Fifteen Trials at One Helical Interface: A Minibinder and a DUF222 Domain-Containing Protein

The target is a DUF222 domain-containing protein from Kineococcus radiotolerans.

Target sequence: MPVRQAERVTDEDVPPDVATYQHHLQQLRSVDTDHDHAALTAALNDPDQLAGDAAAVDHLDRVAAQHSSAASFTAWLRQHEDLFPADSYCHHRAQQWLTLKHLQQNPQTPLSLAELDDWTQRQLSHHSDSPPHLRALADSGRTRRIRPLAQARLGQL

Starting binder, 91 residues: MEKLRKIVEENKDNPPALGRKLAEYINSLADEGDIELVREIAKLLIERLKKINIKVALLALLQAEKEALEDGLVDAVSVIKEAYIEYKKSQ

Modelled complex:
């Protein structure tokens, strides 16, 4: 057995095992999202749980971005609810996406910034078309980065 | 640091909430530009959680790194990776 693994330290600089992660990502991208349940199950059950979970979350983000409405994304989530129990990371991520989509569909509803996590505030600051949302984030967004992002976006409208 | 300890104690019995709050904490530090604190917190997160639920710690770091990368925060990405690499070397 080779014992000289120290020279591979830089390979360990990258996130989860790239081959396992890429395998699952490729499988998930090769199927219709109406028929992705088996591929998603395979990722979530991989013995390399970090790589499998990373691929599953990446897929969920990609699917969520493809849906323009909270309702259509919810339909996809119902087809996969057996994979996303309430205590799973994917369940939490799905809820973040649903919150974002509801806010995007309701641009006049005032933001409750104390109730919005930083991820949602950043997504709105990058992508919102709502001047009142962007003004609220520019004035009171939680972090030093969020506030100028929202101001820049507002100036682009 | 005291906020990391509080997050872990308050959420140790709810792994999804723990992972979410840890990633949020790291990203808020990165958003504030506190890169050296990001470095220290990422390492302490692994140290504190390795006996409790190491998978949650690693997923929180992965999520924090992904979000930092999406936002172009290259220095935050780098120091989060260091914590992961150090953990893998110790295994």
């Amino acid at each position: 057995m080779p014992v000289r693994q120290a020279e591979r330290v830089t390979d360990e600089d990258v996130p989860p095992d790239v081959a396992t992660y890429q395998h699952h990502l490729q499988q998930l991208r090769s199927v219709d999202t109406d028929h992705d349940h088996a591929a998603l199950t395979a990722a979530l059950n991989d013995p390399d749980q970090l790589a499998g979970d990373a691929a599953a979350v990446d897929h969920l983000d990609r699917v969520a971005a493809q849906h323009s409405s909270a309702a259509s994304f919810t339909a996809w989530l119902r087809q996969h609810e057996d994979l996303f129990p309430a205590d799973s990371y994917c369940h939490h991520r799905a809820q973040q996406w649903l919150t974002l989509k509801h806010l995007q569909q309701n641009p006049q509803t005032p933001l409750s910034l104390a109730e919005l996590d930083d991820w949602t505030q950043r997504q709105l600051s990058h992508h919102s078309d709502s001047p009142p949302h962007l003004r609220a984030l520019a004035d009171s967004g939680r972090t030093r980065r969020i506030r100028p992002l929202a101001q820049a976006r507002l100036g682009q409208l | 640091m005291e906020k990391l300890r509080k997050i872990v104690e308050e959420n140790k019995d709810n792994p999804p909430a723990l992972g979410r709050k840890l990633a949020e904490y790291i990203n808020s530090l990165a958003d504030e530009g506190d890169i050296e604190l990001v470095r220290e917190i990422a390492k302490l997160l692994i140290e504190r959680l390795k006996k409790i639920n190491i998978k949650v710690a690693l997923l929180a770091l992965l999520q924090a790194e992904k979000e930092a990368l999406e936002d172009g925060l290259v220095d935050a990405v780098s120091v989060i990776k260091e914590a992961y690499i150090e953990y893998k070397k110790s295994q």

Structures and changes in binding alike are computed predictions, and no measurement has confirmed them.

The first trial makes two edits to the starting binder, which is the first working design: D31K in helix 2 and K89R in helix 5. Asp31 forms a salt bridge with the target's Arg122, touches its Thr143 and shares a backbone hydrogen bond with its Arg145, though the target's Asp118 is also close. Lys89 has no steady contact. The pair is predicted to bind far more weakly, so the working design stands. The model cannot place the edited binder reliably. A likely reason is that Lys31 sets positive charge against the target's arginines; K89R keeps its charge, but its share is not isolated.

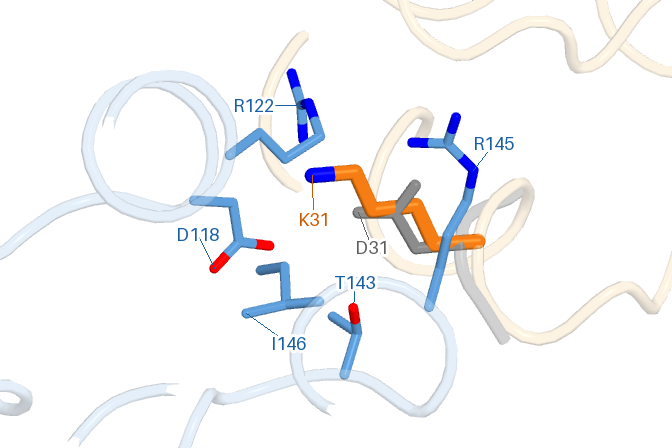
D31K, with the old side chain in gray, the new one in orange and the target's Asp118, Arg122, Thr143, Arg145 and Ile146 in blue, the variant laid onto the earlier pose. These views use one predicted model apiece and draw its polar contacts as dashes; the text counts only contacts that most of the models share.

The second trial combines P16R in helix 2 with L59Y in helix 4. Pro16 touches nothing steadily, while Leu59 rests against the target's Leu50. Together the edits are predicted to bind far more tightly, and both carry forward. Arg16 forms a salt bridge with the target's Asp53 and lies against Gln49. Tyr59 covers the target's Tyr21, Leu50, Ala51 and Ala54, and its side chain hydrogen-bonds to the backbone of Asp17. The binder also shifts, and its Lys66 gains a salt bridge with the target's Asp58. Opposite charge at 16 and a larger, aromatic side chain at 59 probably both suit the surface, but the trial cannot divide the gain.

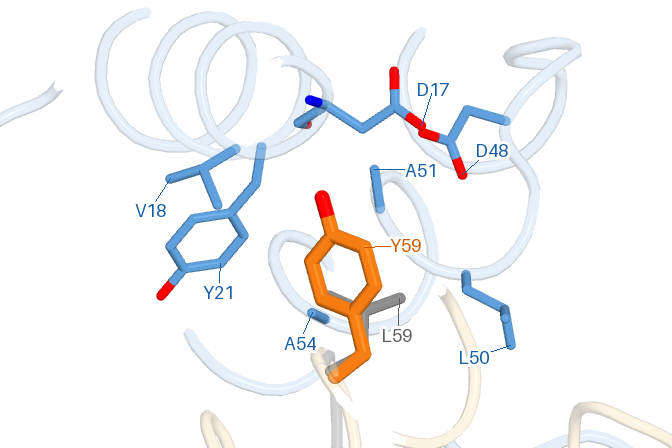
L59Y beside the target's Asp17, Val18, Tyr21, Asp48, Leu50, Ala51 and Ala54, the old binder laid onto the new pose.

The third trial places K55V and D71E in helix 4. Lys55 forms a salt bridge with the target's Asp48. Asp71 forms one with Arg122, and its backbone hydrogen-bonds to Arg145. This version is predicted to bind far more weakly and is set aside. No dependable pose emerges, so the contacts cannot explain the loss. Valine has no charge to offer Asp48, whereas glutamate keeps the acid on a longer side chain; either edit could be responsible.

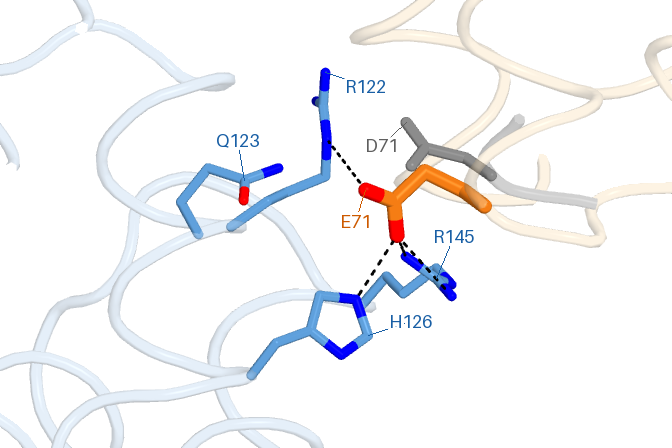
D71E beside the target's Arg122, Gln123, His126 and Arg145.

The fourth trial is a single edit, L62F, in helix 4, where Leu62 touches the target's Tyr21. The edited binder is predicted to bind much more weakly, and leucine stays. Phe62 still meets Tyr21 and adds the target's Pro15, but the whole binder moves: Tyr59 loses Tyr21 and Ala51, and Arg20 trades His92 for Val57. The bulkier ring may not fit without disturbing its neighbors.

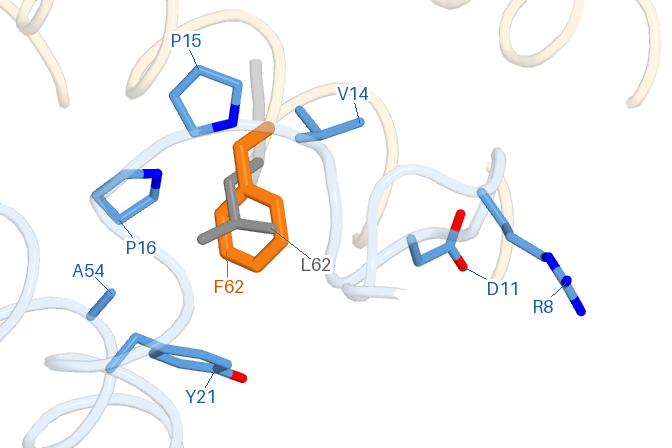
L62F beside the target's Arg8, Asp11, Val14, Pro15, Pro16, Tyr21 and Ala54.

The fifth trial pairs E32D, in helix 2, with D34S, in the loop that follows. Both original acids form salt bridges with the target's Arg144; Glu32 also touches Thr143 and hydrogen-bonds with Arg144 through both its backbone and its side chain. The double edit is predicted to bind far more weakly, and neither change is kept. Asp32 retains only the side-chain hydrogen bond to the backbone of Arg144, and Ser34 has no steady contact. Asp31 gains a salt bridge with Arg145, evidently not enough to compensate. Losing the negative charge at 34 is a plausible cost, though the edits are not separated.

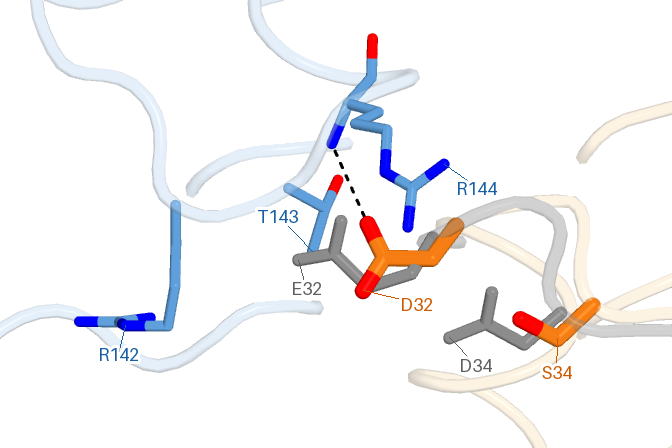
E32D and D34S beside the target's Arg142, Thr143 and Arg144.

In the sixth trial the edit is K81Y, in helix 5, where Lys81 makes no steady contact. It is predicted to bind more weakly, so the working design is unchanged. Tyr81 settles against the target's Pro2, and Lys88 gains a salt bridge with Asp13, yet Lys66 now sits near the like-charged Arg93. These contacts do not clearly account for the loss.

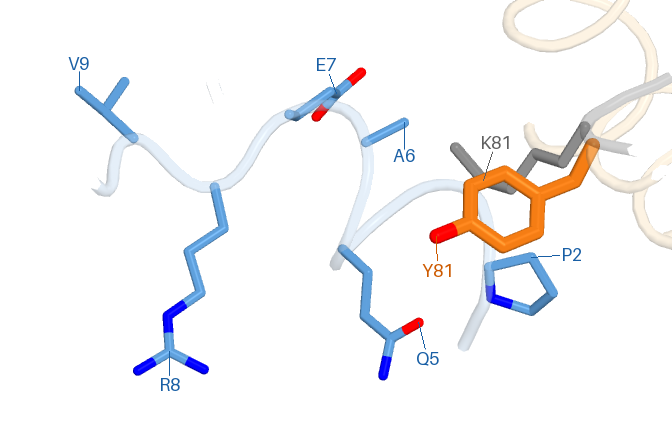
K81Y beside the target's Pro2, Gln5, Ala6, Glu7, Arg8 and Val9.

The seventh trial joins R20E in helix 2 to Y59L in helix 4. Arg20 lies against the target's Tyr89 and His92; Tyr59 has the contacts described in the second trial. The outcome is predicted to be far weaker binding, and both original residues remain. Glu20 keeps Tyr89 but loses His92, while Leu59 keeps only Leu50 and Ala54. Leucine has no aromatic ring to spread over this patch, a probable handicap, but R20E may contribute too.

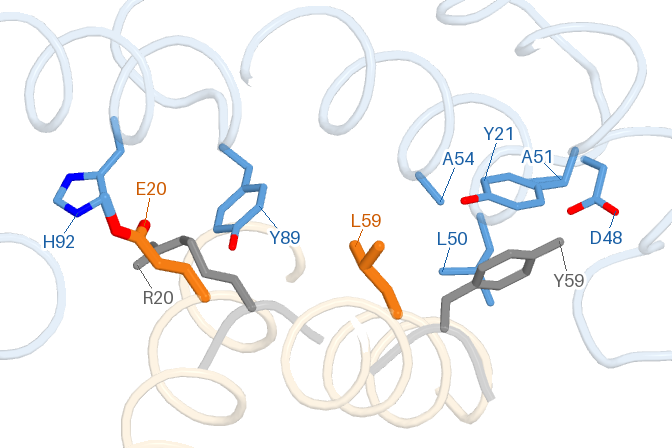
Y59L and R20E beside the target's Tyr21, Asp48, Leu50, Ala51, Ala54, Tyr89 and His92.

The eighth trial makes K55I and E67Q, both in helix 4. Lys55 forms its salt bridge with the target's Asp48, and Glu67 bridges Arg93 and Arg122. The edited binder is predicted to bind much more weakly and is not adopted. Again the model finds no trustworthy pose. Both edits remove a charge that faces its opposite on the target, which probably hurts, in proportions unknown.

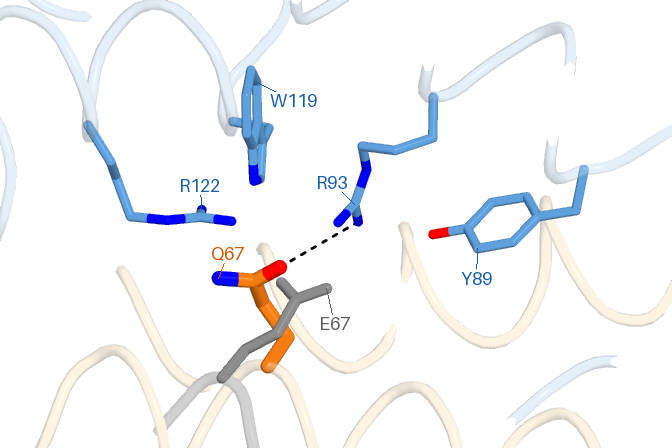
E67Q beside the target's Tyr89, Arg93, Trp119 and Arg122.

The ninth trial is G19Q alone, in helix 2. Gly19 has no side chain and no steady contact. The edit is predicted to bind more tightly, and Gln19 joins the working design. It now rests on the target's Tyr89, so the likely benefit is simply a side chain long enough to cover exposed surface.

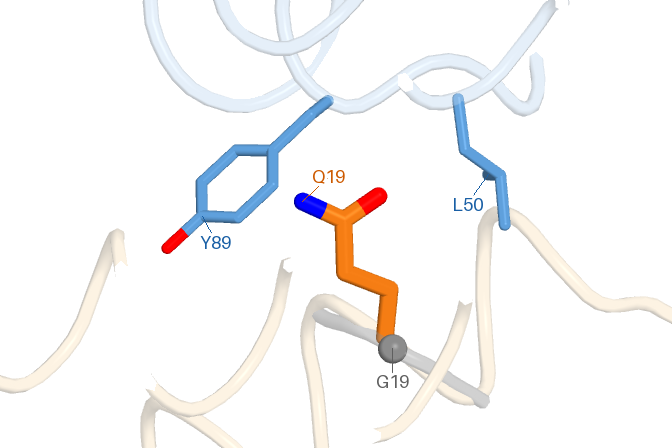
G19Q beside the target's Leu50 and Tyr89.

The tenth trial combines E32N with Y59H. Glu32 holds Arg144 and Thr143 as before, and Tyr59 now touches the target's Asp17 as well as its earlier partners. The pair is predicted to bind about as tightly as the working design, which is retained. Asn32 keeps everything except the salt bridge. His59 loses the hydrogen bond to Asp17 and the contact with Ala54, but meets Val18. Histidine, also aromatic and polar, may be a fair stand-in for tyrosine, though one edit could be masking the other.

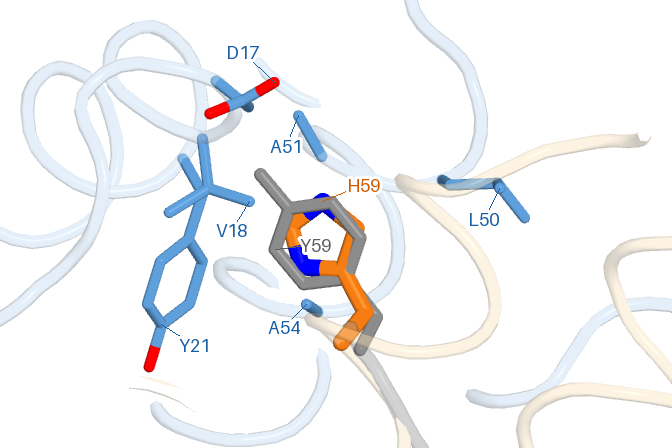
Y59H beside the target's Asp17, Val18, Tyr21, Leu50, Ala51 and Ala54.

The eleventh trial brings together Y59G and E67D in helix 4, replacing the broad contacts of Tyr59 and the double salt bridge of Glu67. It is predicted to bind far more weakly and goes no further. Gly59 only grazes Leu50. Asp67 keeps Arg93 but loses Arg122, and lies near the target's like-charged Asp61. The missing side chain at 59 and the shorter acid at 67 are both reasonable suspects.

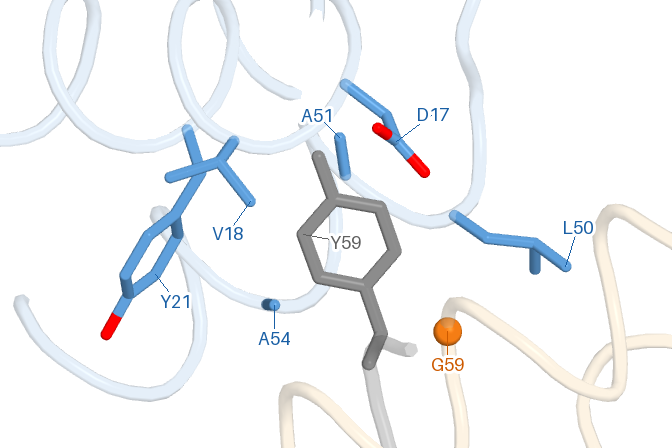
Y59G beside the target's Asp17, Val18, Tyr21, Leu50, Ala51 and Ala54.

The twelfth trial edits helix 2 twice, with R16N and R20L. Arg16 touches the target's Gln49 and Leu50 and forms a salt bridge with Asp53; Arg20 covers Tyr89 and His92. The result is predicted to be much weaker binding, and both arginines stay. Asn16 manages a hydrogen bond to Asp53, and Leu20 still touches both aromatic residues, but Glu24 loses its hydrogen bond to His92. Both edits remove positive charge, which may matter near Asp53.

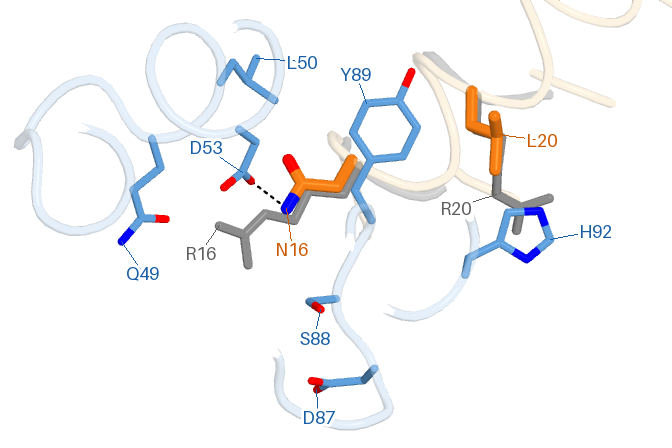
R16N and R20L beside the target's Gln49, Leu50, Asp53, Asp87, Ser88, Tyr89 and His92.

The thirteenth trial tests Y59M by itself, against the same Tyr59 contacts. The edit is predicted to bind more weakly, and tyrosine remains. Met59 touches Val18, Tyr21, Leu50 and Ala51 but gives up Asp17 and Ala54. Methionine fills space without an aromatic ring, which probably suits this patch less well.

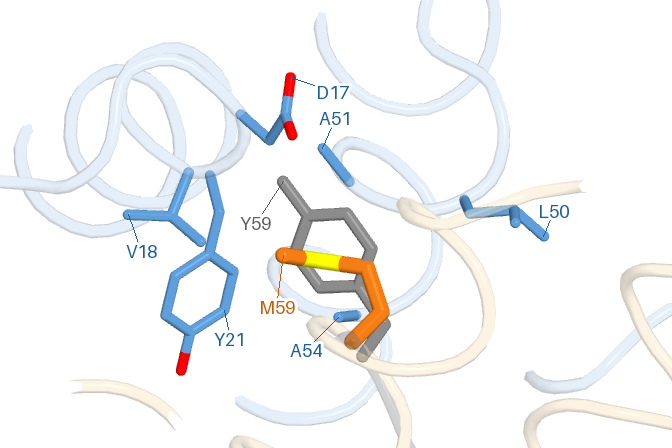
Y59M beside the target's Asp17, Val18, Tyr21, Leu50, Ala51 and Ala54.

The fourteenth trial makes E32R and E67I, replacing two acids that face the target's arginines: Glu32 at Arg144, Glu67 at Arg93 and Arg122. This version is predicted to bind far more weakly and is dropped. Arg32 touches only Thr143, Ile67 makes slight contacts, and Asp34 loses its salt bridge with Arg144. Repulsion between Arg32 and the target's Arg144 is a likely factor, alongside the lost charge at 67.

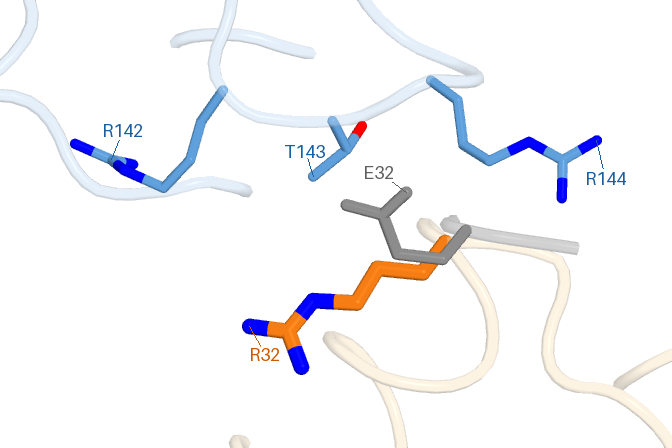
E32R beside the target's Arg142, Thr143 and Arg144.

The fifteenth trial pairs N27M in helix 2 with K88Y in helix 5. Asn27 makes slight contact with the target's Arg122, and Lys88 lies against Pro15. Together they are predicted to bind more tightly, and both are kept. Met27 rests more fully on Arg122, while Tyr88 covers both Pro15 and Pro16. An aromatic ring generally sits well against proline, a likely part of the gain, but the edits are not tested apart.

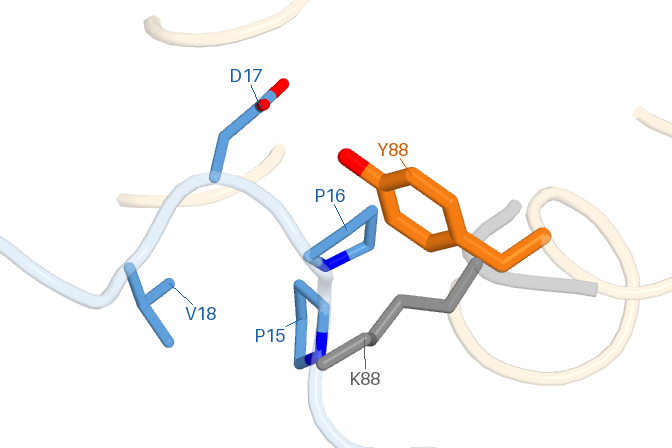
K88Y beside the target's Pro15, Pro16, Asp17 and Val18.

That last version is the best overall, predicted to bind far more tightly than the starting binder. It carries P16R, G19Q, N27M, L59Y and K88Y.

Final binder: MEKLRKIVEENKDNPRALQRKLAEYIMSLADEGDIELVREIAKLLIERLKKINIKVALYALLQAEKEALEDGLVDAVSVIKEAYIEYYKSQ

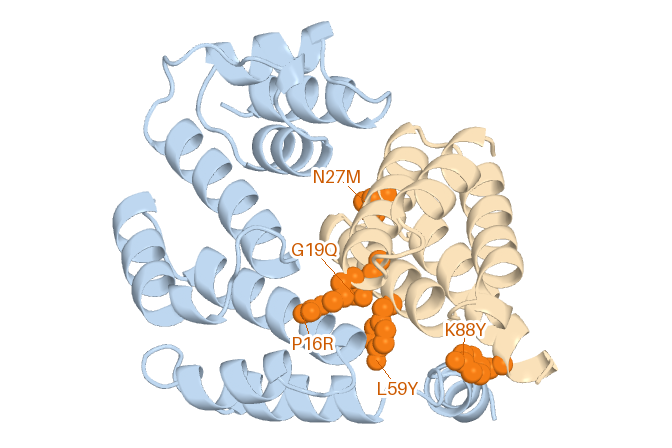
The whole final complex, target in pale blue and binder in pale orange, with the side chains that differ from the start shown as orange spheres.

For this target, the predictions favor a binder that matches charge at the edges and covers the middle with well-fitted side chains. The target's arginines, 93, 122, 144 and 145, call for acids: Asp31, Glu32, Asp34, Glu67 and Asp71 in the binder. Glutamine, aspartate and isoleucine at 67 all came with large predicted losses, though always beside another edit. Position 32 is more forgiving, since asparagine was tolerated in one pair, but arginine there is best avoided. The target's acids, in turn, favor positive side chains: Arg16 for Asp53, Lys55 for Asp48 and Lys66 for Asp58 and Asp61. Uncharged replacements at 16 and 55 fared badly, again only in pairs.

Position 59 is the best-tested. It favors an aromatic side chain over the target's Tyr21, Leu50 and Ala51. Methionine alone was predicted to be weaker, leucine and glycine did poorly in pairs, and histidine held level in another. The hydrogen bond from Tyr59 to Asp17 is absent from the final pose, so it should not be treated as essential. Nearby, position 62 favors leucine over phenylalanine.

Around this core, the predictions favor Gln19 on the target's Tyr89 and, as a pair, Met27 on Arg122 and Tyr88 on Pro15 and Pro16. Added contact is no guarantee, however: Tyr81 gained Pro2 and was still predicted to bind more weakly. What to avoid is reversed charge facing the arginines, lost charge at the salt bridges, and bulk that shifts the whole binder.